Design review of a minibinder against a Mesorhizobium pentapeptide repeat protein

The binder covered a patch of a pentapeptide repeat-containing protein from Mesorhizobium that consisted mostly of loops, with a short stretch of helix. The patch offered exposed backbone, a lysine, two isoleucines, a proline and two tyrosines. All structures and binding outcomes here were computed from models of the complex, and none was measured.

Target sequence: MLGGRIKQRIVSTVLAVGLGTSYSTAFDLDAVERLRSKAICADCDLSGASMTGSYLPGAILTNANLTGVDLKESNMNGADLSRANFSGAELSGASLNYANLSGANLSNANLSKASLSGANLSNASLSGAVLTGASLRGARLAQVQLSGANLEGANLHLVLT

Starting binder, 91 residues: MEDEEIEKTVSDNLSILSEEELEELLEILSEKDLPDPEKFSELKRRLAEKYEENSRKIAEGFAFIGAAFQGPNAEKKGDEIKKIIERLKKR

Here is the predicted structure of the unmutated complex.
């Protein structure tokens, strides 16, 4: 059983069916394809979606629900992810260079070996996040929450606080 | 040769924009310090929504420009990008 991501998908689907609502969009291929084809999904619910290796430079995902998403090895360079919710997301090896993550919730996200060079993380939460081996070179970290984050081996050169 | 790559990337991704839209982008990029990131992001969002069939190209073009203004050689790359936008505007 894949950890919480599968459980979240199953719980969402059961709740939707039990309440007579539409199925969860978390594993909805149409939502993923719309994001890939249009690069726009502001305020979207993509929670739990499997999007490993996605090519999304400059994508517009402001306020998106990306809880528990799998975006391992994806390219989101220059994306607008302000106030997006990445709680518990799998982002290992992702490229987020120059992305706007201001106010984003990255609590408990796996960002191991991710590239966040030049990213704006002002006012973001990285509480409990795994950033082992990540590059934060030149990132903006004003008022970022780092309680419990693992920064072993991270590159913090030239950060702006 | 780097200038040729910049021109191709900017033109390929932004040639769909109207003269008025290119002028608005040029104004944001020509602010005396760094381009205001909120104005830049809002323009990207508005244009990507307007040109839905080409929204991915617009997003990619804005990512390239944003990286160019924040990365190494930003002054030189920024000047070249603004010149290219001026040429696109006049077509």
């Amino acid at each position: 059983m894949l950890g919480g991501r599968i459980k979240q998908r199953i719980v969402s689907t059961v709740l939707a069916v039990g309440l007579g609502t539409s199925y969860s969009t978390a594993f909805d291929l149409d939502a993923v394809e719309r994001l890939r084809s249009k690069a726009i999904c502001a305020d979207c619910d993509l929670s739990g979606a499997s999007m490993t290796g996605s090519y999304l430079p400059g994508a517009i995902l402001t306020n998106a629900n990306l809880t528990g998403v799998d975006l391992k090895e994806s390219n989101m360079n220059g994306a607008d992810l302000s106030r997006a919710n990445f709680s518990g997301a799998e982002l290992s090896g992702a490229s987020l260079n120059y992305a706007n993550l201001s106010g984003a919730n990255l609590s408990n996200a796996n960002l191991s070996k991710a590239s966040l060079s030049g990213a704006n993380l002002s006012n973001a939460s990285l509480s409990g996040a795994v950033l082992t081996g990540a590059s934060l070179r030149g990132a903006r970290l004003a008022q970022v929450q780092l309680s419990g984050a693992n920064l072993e081996g991270a590159n913090l050169h030239l950060v702006l606080t | 040769m780097e200038d040729e790559e910049i021109e191709k990337t900017v033109s390929d991704n932004l040639s769909i924009l109207s003269e008025e839209e290119l002028e608005e982008l040029l104004e944001i990029l020509s602010e005396k310090d760094l381009p205001d990131p909120e104005k830049f992001s809002e323009l990207k969002r508005r244009l990507a929504e307007k040109y839905e069939e080409n929204s991915r190209k617009i997003a990619e073009g804005f990512a390239f420009i944003g990286a160019a203004f924040q990365g190494p050689n930003a002054e030189k790359k920024g000047d070249e990008i603004k010149k290219i936008i001026e040429r696109l505007k006049k077509r």

The binder met this surface with its third and fourth helices and the loop between them. Helix 3 lay against the target's Ile40 and Ile60, the loop sat beside Lys38, and helix 4 ran from there across Pro57 to Tyr98.

The first candidate changed Arg56 to Gly in binder helix 4. The arginine had hydrogen-bonded to the backbone of target Arg36 and Tyr55 and rested against Ser37 and Ala39. In this variant, predicted recognition of the target was far poorer than in the starting design. Glycine only grazed target Lys38 and Ala39, and besides giving up the arginine's contacts it may have loosened the helix.

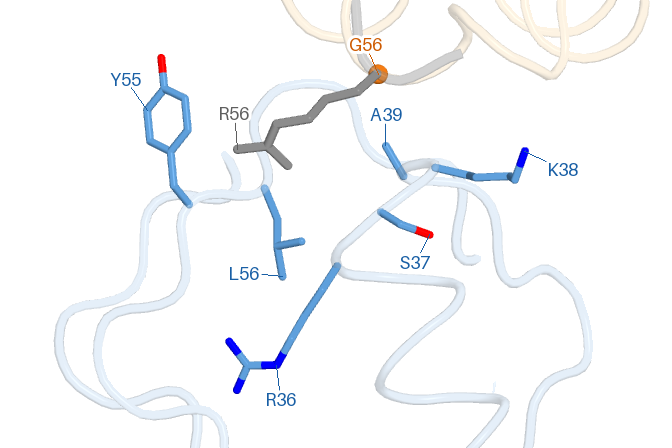
Arg56 to Gly near target Arg36, Lys38 and Tyr55, with the old side chain in gray, the new residue in orange and target residues in blue. These views use one predicted model apiece and draw its polar contacts as dashes; the text counts only contacts that most of the models share.

The next candidate combined Arg45 to Met and Glu49 to His in helix 3 with Glu52 to Ser in the loop. Arg45 had leaned on target Ile60, Glu49 had brushed Ile40, and Glu52 had lain against Lys38. Versus the starting design, this variant was predicted to be the weaker binder. Met45 kept the Ile60 contact, His49 settled against Ile40, and the backbone of Ser52 hydrogen-bonded to Lys38. These contacts did not explain the decline.

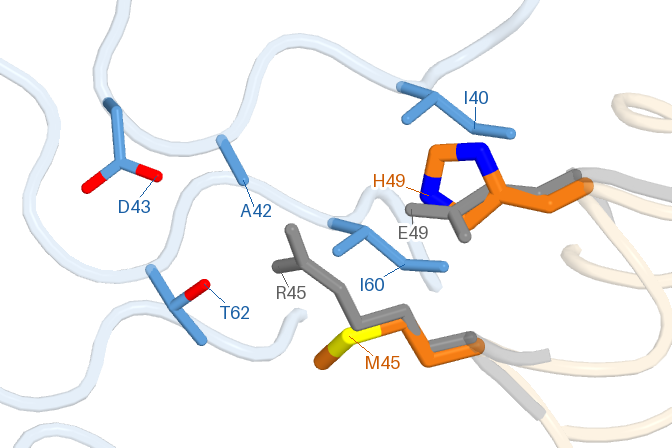
Arg45 to Met and Glu49 to His, with target Ile40 and Ile60.

Glu49 to Lys, Ala59 to Arg and Glu60 to Lys came together. Glu49 had lightly touched target Ile40, while in helix 4 Ala59 had covered target Gly58 and Glu60 had met Tyr55 and Pro57. Predicted binding with these substitutions worsened sharply. No reliable bound arrangement emerged. Added bulk and positive charge may have interfered, but no single substitution could be blamed.

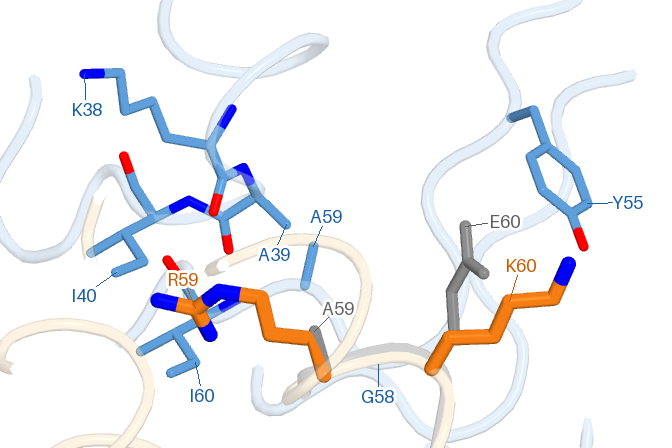
Ala59 to Arg and Glu60 to Lys, laid onto the earlier design's pose near target Tyr55, Gly58 and Ile60.

Another candidate carried Lys44 to Leu, Glu53 to Tyr and Ser55 to Arg. From helix 3, Lys44 had hydrogen-bonded to the backbone of target Gly58 and Gly78 and touched Ile60. Glu53 in the loop had grazed target Lys38, and Ser55 in helix 4 had bonded to that lysine's backbone and touched Ile40. In the predictions, this set fell far short of the starting design. The binder could not be placed with confidence, plausibly because two residues that bonded to target backbone were replaced at once.

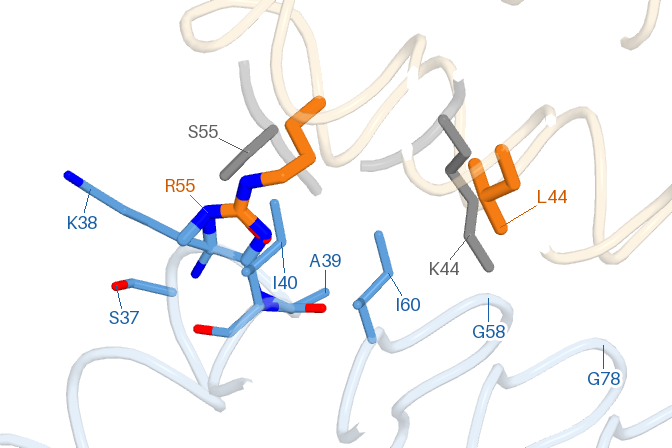
Ser55 to Arg and Lys44 to Leu, with target Lys38, Ile40, Gly58 and Gly78.

Ala48 to Glu in helix 3 was tried with Glu52 to Asp and Glu60 to Lys. The original residues had contacted target Ile40, Lys38, and the Tyr55 and Pro57 pair, respectively. Modelled recognition was far poorer than in the starting design, and the binder's position was uncertain. A charge against nonpolar Ile40 or the charge reversal at position 60 could have contributed.

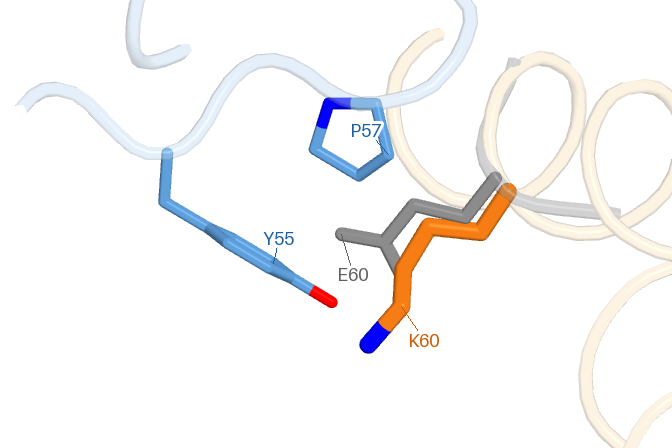
Glu60 to Lys, laid onto the earlier design's pose beside target Tyr55 and Pro57.

Arg45 to Leu, made alone, replaced a residue lying against target Ile60. Versus the starting design, the variant was expected to be about as good a binder. Leucine kept that contact, suggesting that the position supplied nonpolar packing and did not need its charge. The substitution was not carried forward.

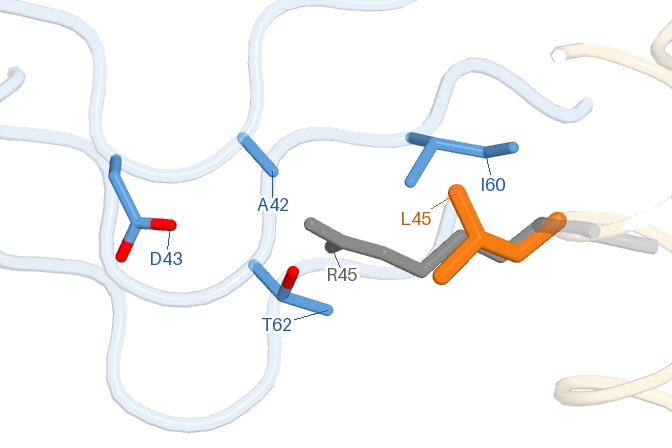
Arg45 to Leu, with target Ile60 and Thr62.

The following candidate joined Ala48 to Gln, Glu53 to Tyr and Ser55 to Thr. Ala48 and Ser55 had both touched target Ile40, Ser55 had bonded to the Lys38 backbone, and Glu53 had just reached Lys38. Computed binding worsened greatly, leaving no trustworthy contacts to read. All three replacements were larger, so crowding near Lys38 and Ile40 was a possible cause.

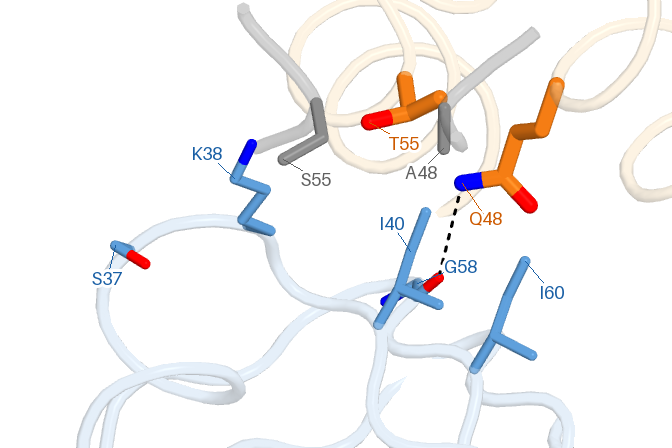
Ser55 to Thr and Ala48 to Gln, with target Lys38, Ile40 and Ile60.

Ser55 to Glu, Arg56 to Tyr and Ala59 to Arg all fell in helix 4. The serine and arginine had bonded to target backbone at Lys38, Arg36 and Tyr55, and the alanine had covered Gly58. This set was predicted to underperform the starting design by a wide margin. No dependable complex was found, perhaps because large side chains now stood where the helix approached target backbone closely.

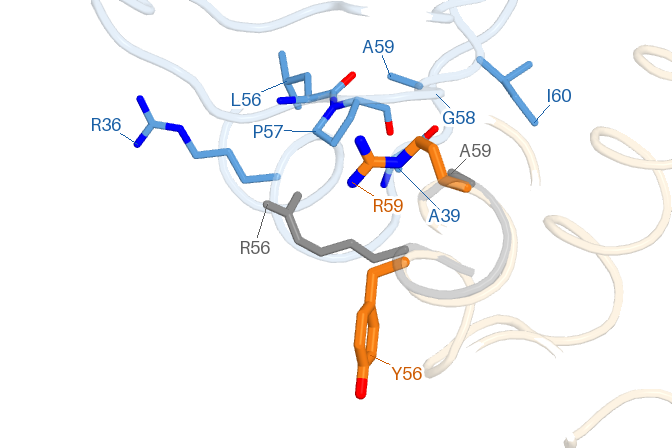
Arg56 to Tyr and Ala59 to Arg, laid onto the earlier design's pose near target Arg36, Ala39 and Gly58.

Ser55 to Leu changed only the serine that had bonded to the target's Lys38 backbone and touched Ile40. Predicted recognition was far poorer than in the starting design, and the binder had no well-defined placement. Leucine lacks a hydroxyl and needs more room, and either difference could have mattered.

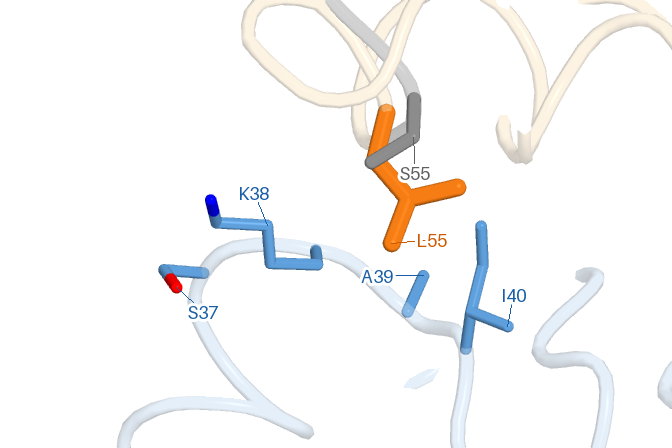
Ser55 to Leu, laid onto the earlier design's pose beside target Lys38 and Ile40.

Ser55 to Tyr put an aromatic ring at the same site beside target Lys38 and Ile40. Versus the starting design, this variant was predicted to be much the weaker binder. Its bound position was again unresolved. Tyrosine has a hydroxyl, but probably holds it too far from the helix to reproduce the serine's bond.

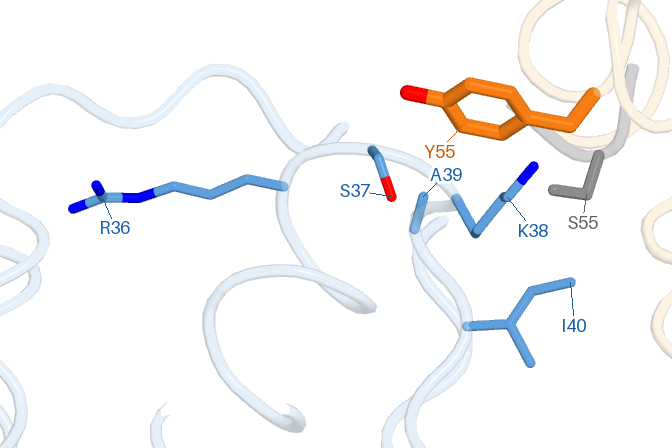
Ser55 to Tyr, with target Ser37, Lys38 and Ile40.

Ala59 to Leu enlarged the binder residue that had touched only target Gly58. Predicted binding improved, and this became the best design so far. Leucine contacted target Ala39 and Ile60 as well as Gly58, while binder Arg56 lost its contact with Ala39. The larger side chain probably filled a nonpolar space that alanine had left open.

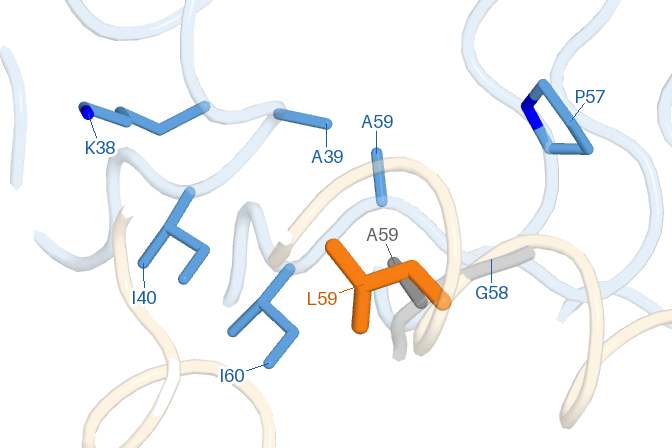
Ala59 to Leu, with target Ala39, Gly58 and Ile60.

With Leu59 in place, the next candidate added Lys44 to Arg, Arg56 to Lys and Glu60 to Lys. Lys44 had bonded to the backbone of target Gly58 and Gly78, and Arg56 to that of Arg36 and Tyr55. In this background Glu60 had also hydrogen-bonded to Tyr55. The set's computed standing was far below the best design so far, with no credible bound arrangement. Although two substitutions preserved charge, altering three hydrogen-bonding side chains may have spoiled the polar fit.

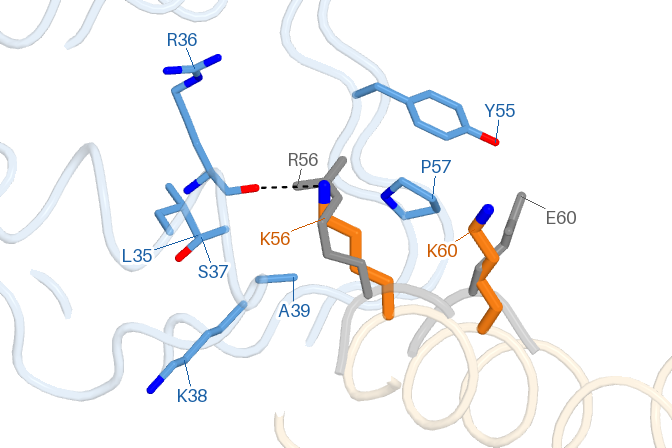
Arg56 to Lys and Glu60 to Lys, with target Arg36, Tyr55 and Pro57.

Glu53 to Asp, Ser55 to Ala and Ala63 to Val followed. Glu53 by then formed a salt bridge with target Lys38, Ser55 bonded to that residue's backbone, and Ala63 in helix 4 sat on Pro57. Modelled recognition was far poorer than in the best design so far. Asp53 kept the salt bridge and Val63 extended to target Asn77 and Gly78, but Ala55 touched Ile40 without making the hydrogen bond. Elsewhere, Lys44 left target Ile60, Arg56 traded Ser37 for Ala39, and Glu60 lost its bond to Tyr55. Removal of the serine hydroxyl was a plausible cause, though it was not isolated.

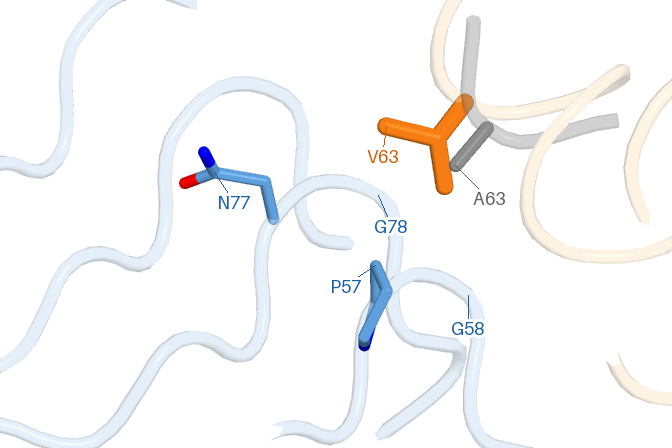
Ala63 to Val, with target Pro57, Gly58, Asn77 and Gly78.

Arg45 to Tyr revisited the helix 3 contact with target Ile60. Versus the best design so far, the variant was expected to be the weaker binder. Tyrosine retained Ile60 and gained packing and a hydrogen bond with target Asp80. However, neighbouring Lys44 lost its bonds to target Gly58 and Gly78 and its contact with Ile60, which probably outweighed the gain.

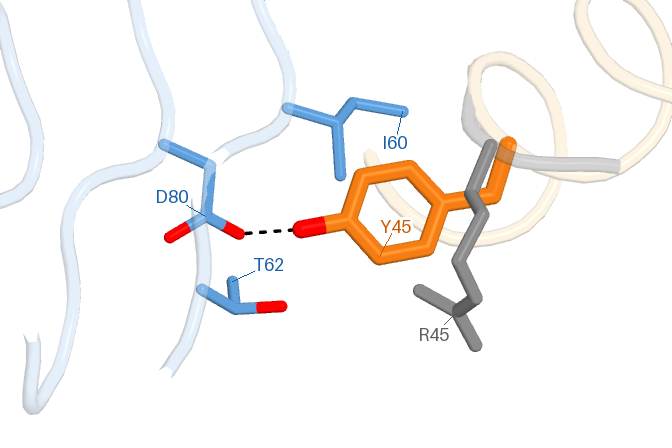
Arg45 to Tyr, with target Ile60, Thr62 and Asp80.

Leu59 to Ile reshaped the side chain lying against target Ala39, Gly58 and Ile60. Predicted binding worsened, so leucine stayed. Isoleucine kept those contacts and added Ile40, but binder Lys44 lost its bond to Gly78, and Glu60 parted from target Tyr55. Branching nearer the backbone may have shifted the helix enough to disturb these contacts.

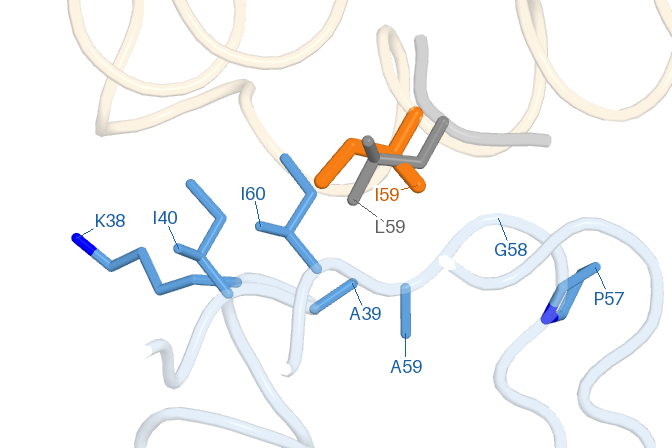
Leu59 to Ile, with target Ala39, Ile40, Gly58 and Ile60.

Arg56 to Ala, Gly66 to Leu and Gln70 to Arg spanned helix 4. Arg56 had bonded to the backbone of target Arg36 and Tyr55 and touched Ser37 and Lys38. Gly66 had made no lasting contact, and Gln70 had rested on target Tyr98. This set was predicted to outperform the best design so far, and all three substitutions were kept. Ala56 lay against Lys38, with a hydrogen bond between their backbones. Leu66 and Arg70 both met Tyr98, and Leu59 now reached Ile40. Fuller coverage of Tyr98 and a steadier helix may have helped, although no substitution could be credited alone. Alanine favors helices, which might partly explain the contrast with glycine at position 56.

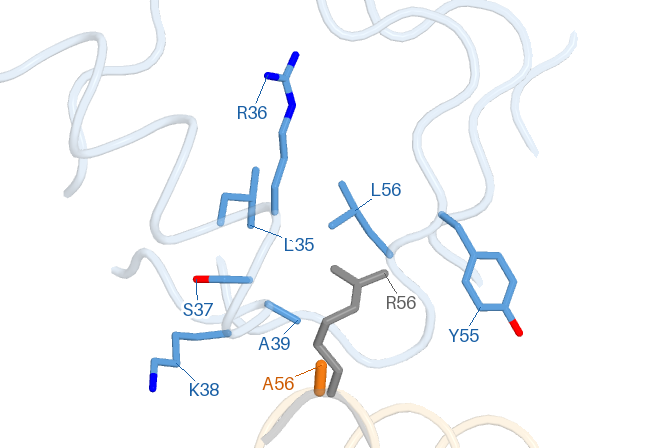
Arg56 to Ala, with target Arg36, Lys38 and Tyr55.

Glu21 to Asp shortened a helix 2 residue that had no persistent contact with the target. Predicted recognition was about equal to that of the best design so far. Aspartate also stayed clear of the target, the likely reason it made little difference, and it was not retained.

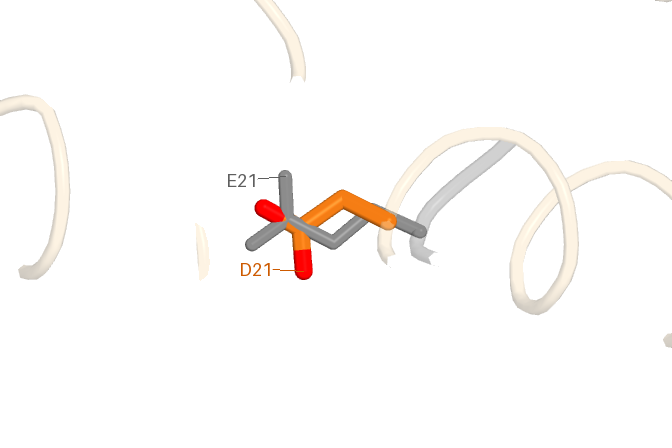
Glu21 to Asp, with no target residue close enough to be drawn.

Glu53 to His replaced the loop residue that formed a salt bridge with target Lys38. Versus the best design so far, the variant was predicted to be a roughly equal binder, and it was not adopted. Histidine made no stable target contact, suggesting that the salt bridge had contributed little.

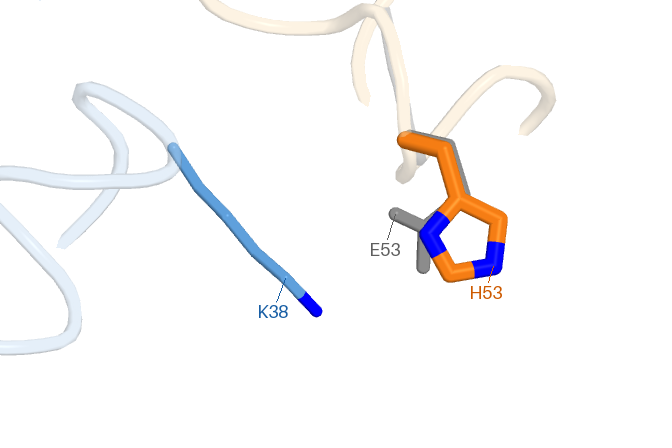
Glu53 to His, with target Lys38.

The best design overall carried Arg56 to Ala, Ala59 to Leu, Gly66 to Leu and Gln70 to Arg. It was predicted to bind far better than the starting design, and its interface was modelled with confidence.

Final binder: MEDEEIEKTVSDNLSILSEEELEELLEILSEKDLPDPEKFSELKRRLAEKYEENSAKILEGFAFILAAFRGPNAEKKGDEIKKIIERLKKR

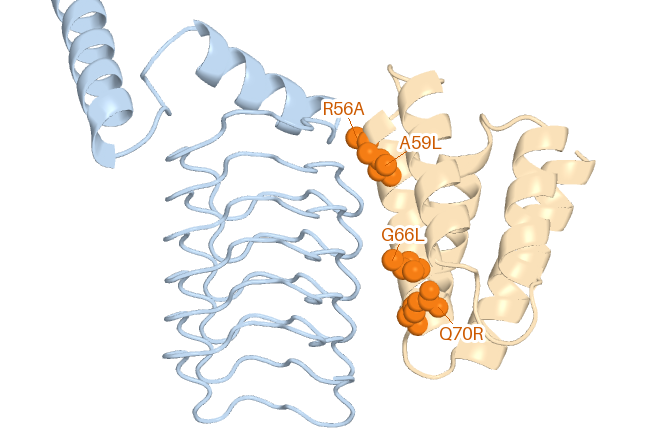
The whole final complex, with the target in pale blue, the binder in pale orange and side chains that differ from the start as orange spheres.

On this target, the predictions favored hydrogen bonds to exposed backbone combined with well-fitted nonpolar packing. They favored keeping binder Lys44 against target Gly58 and Gly78, a small hydroxyl-bearing Ser55 against Lys38, and Glu60 against Tyr55, although only the serine was varied alone. The clearest single gain was leucine at binder position 59, over target Ala39, Gly58 and Ile60. Ala56 beside Lys38, with Leu66 and Arg70 on Tyr98, was favored as a group. Position 45 accepted arginine or leucine against Ile60, and position 53 could do without its salt bridge. The predictions disfavored bulky residues at binder position 55, glycine at 56, isoleucine in place of leucine at 59, tyrosine at 45 and every set with lysine at 60. New contacts did not pay when they came at the expense of the hydrogen bonds made by Lys44 or Ser55.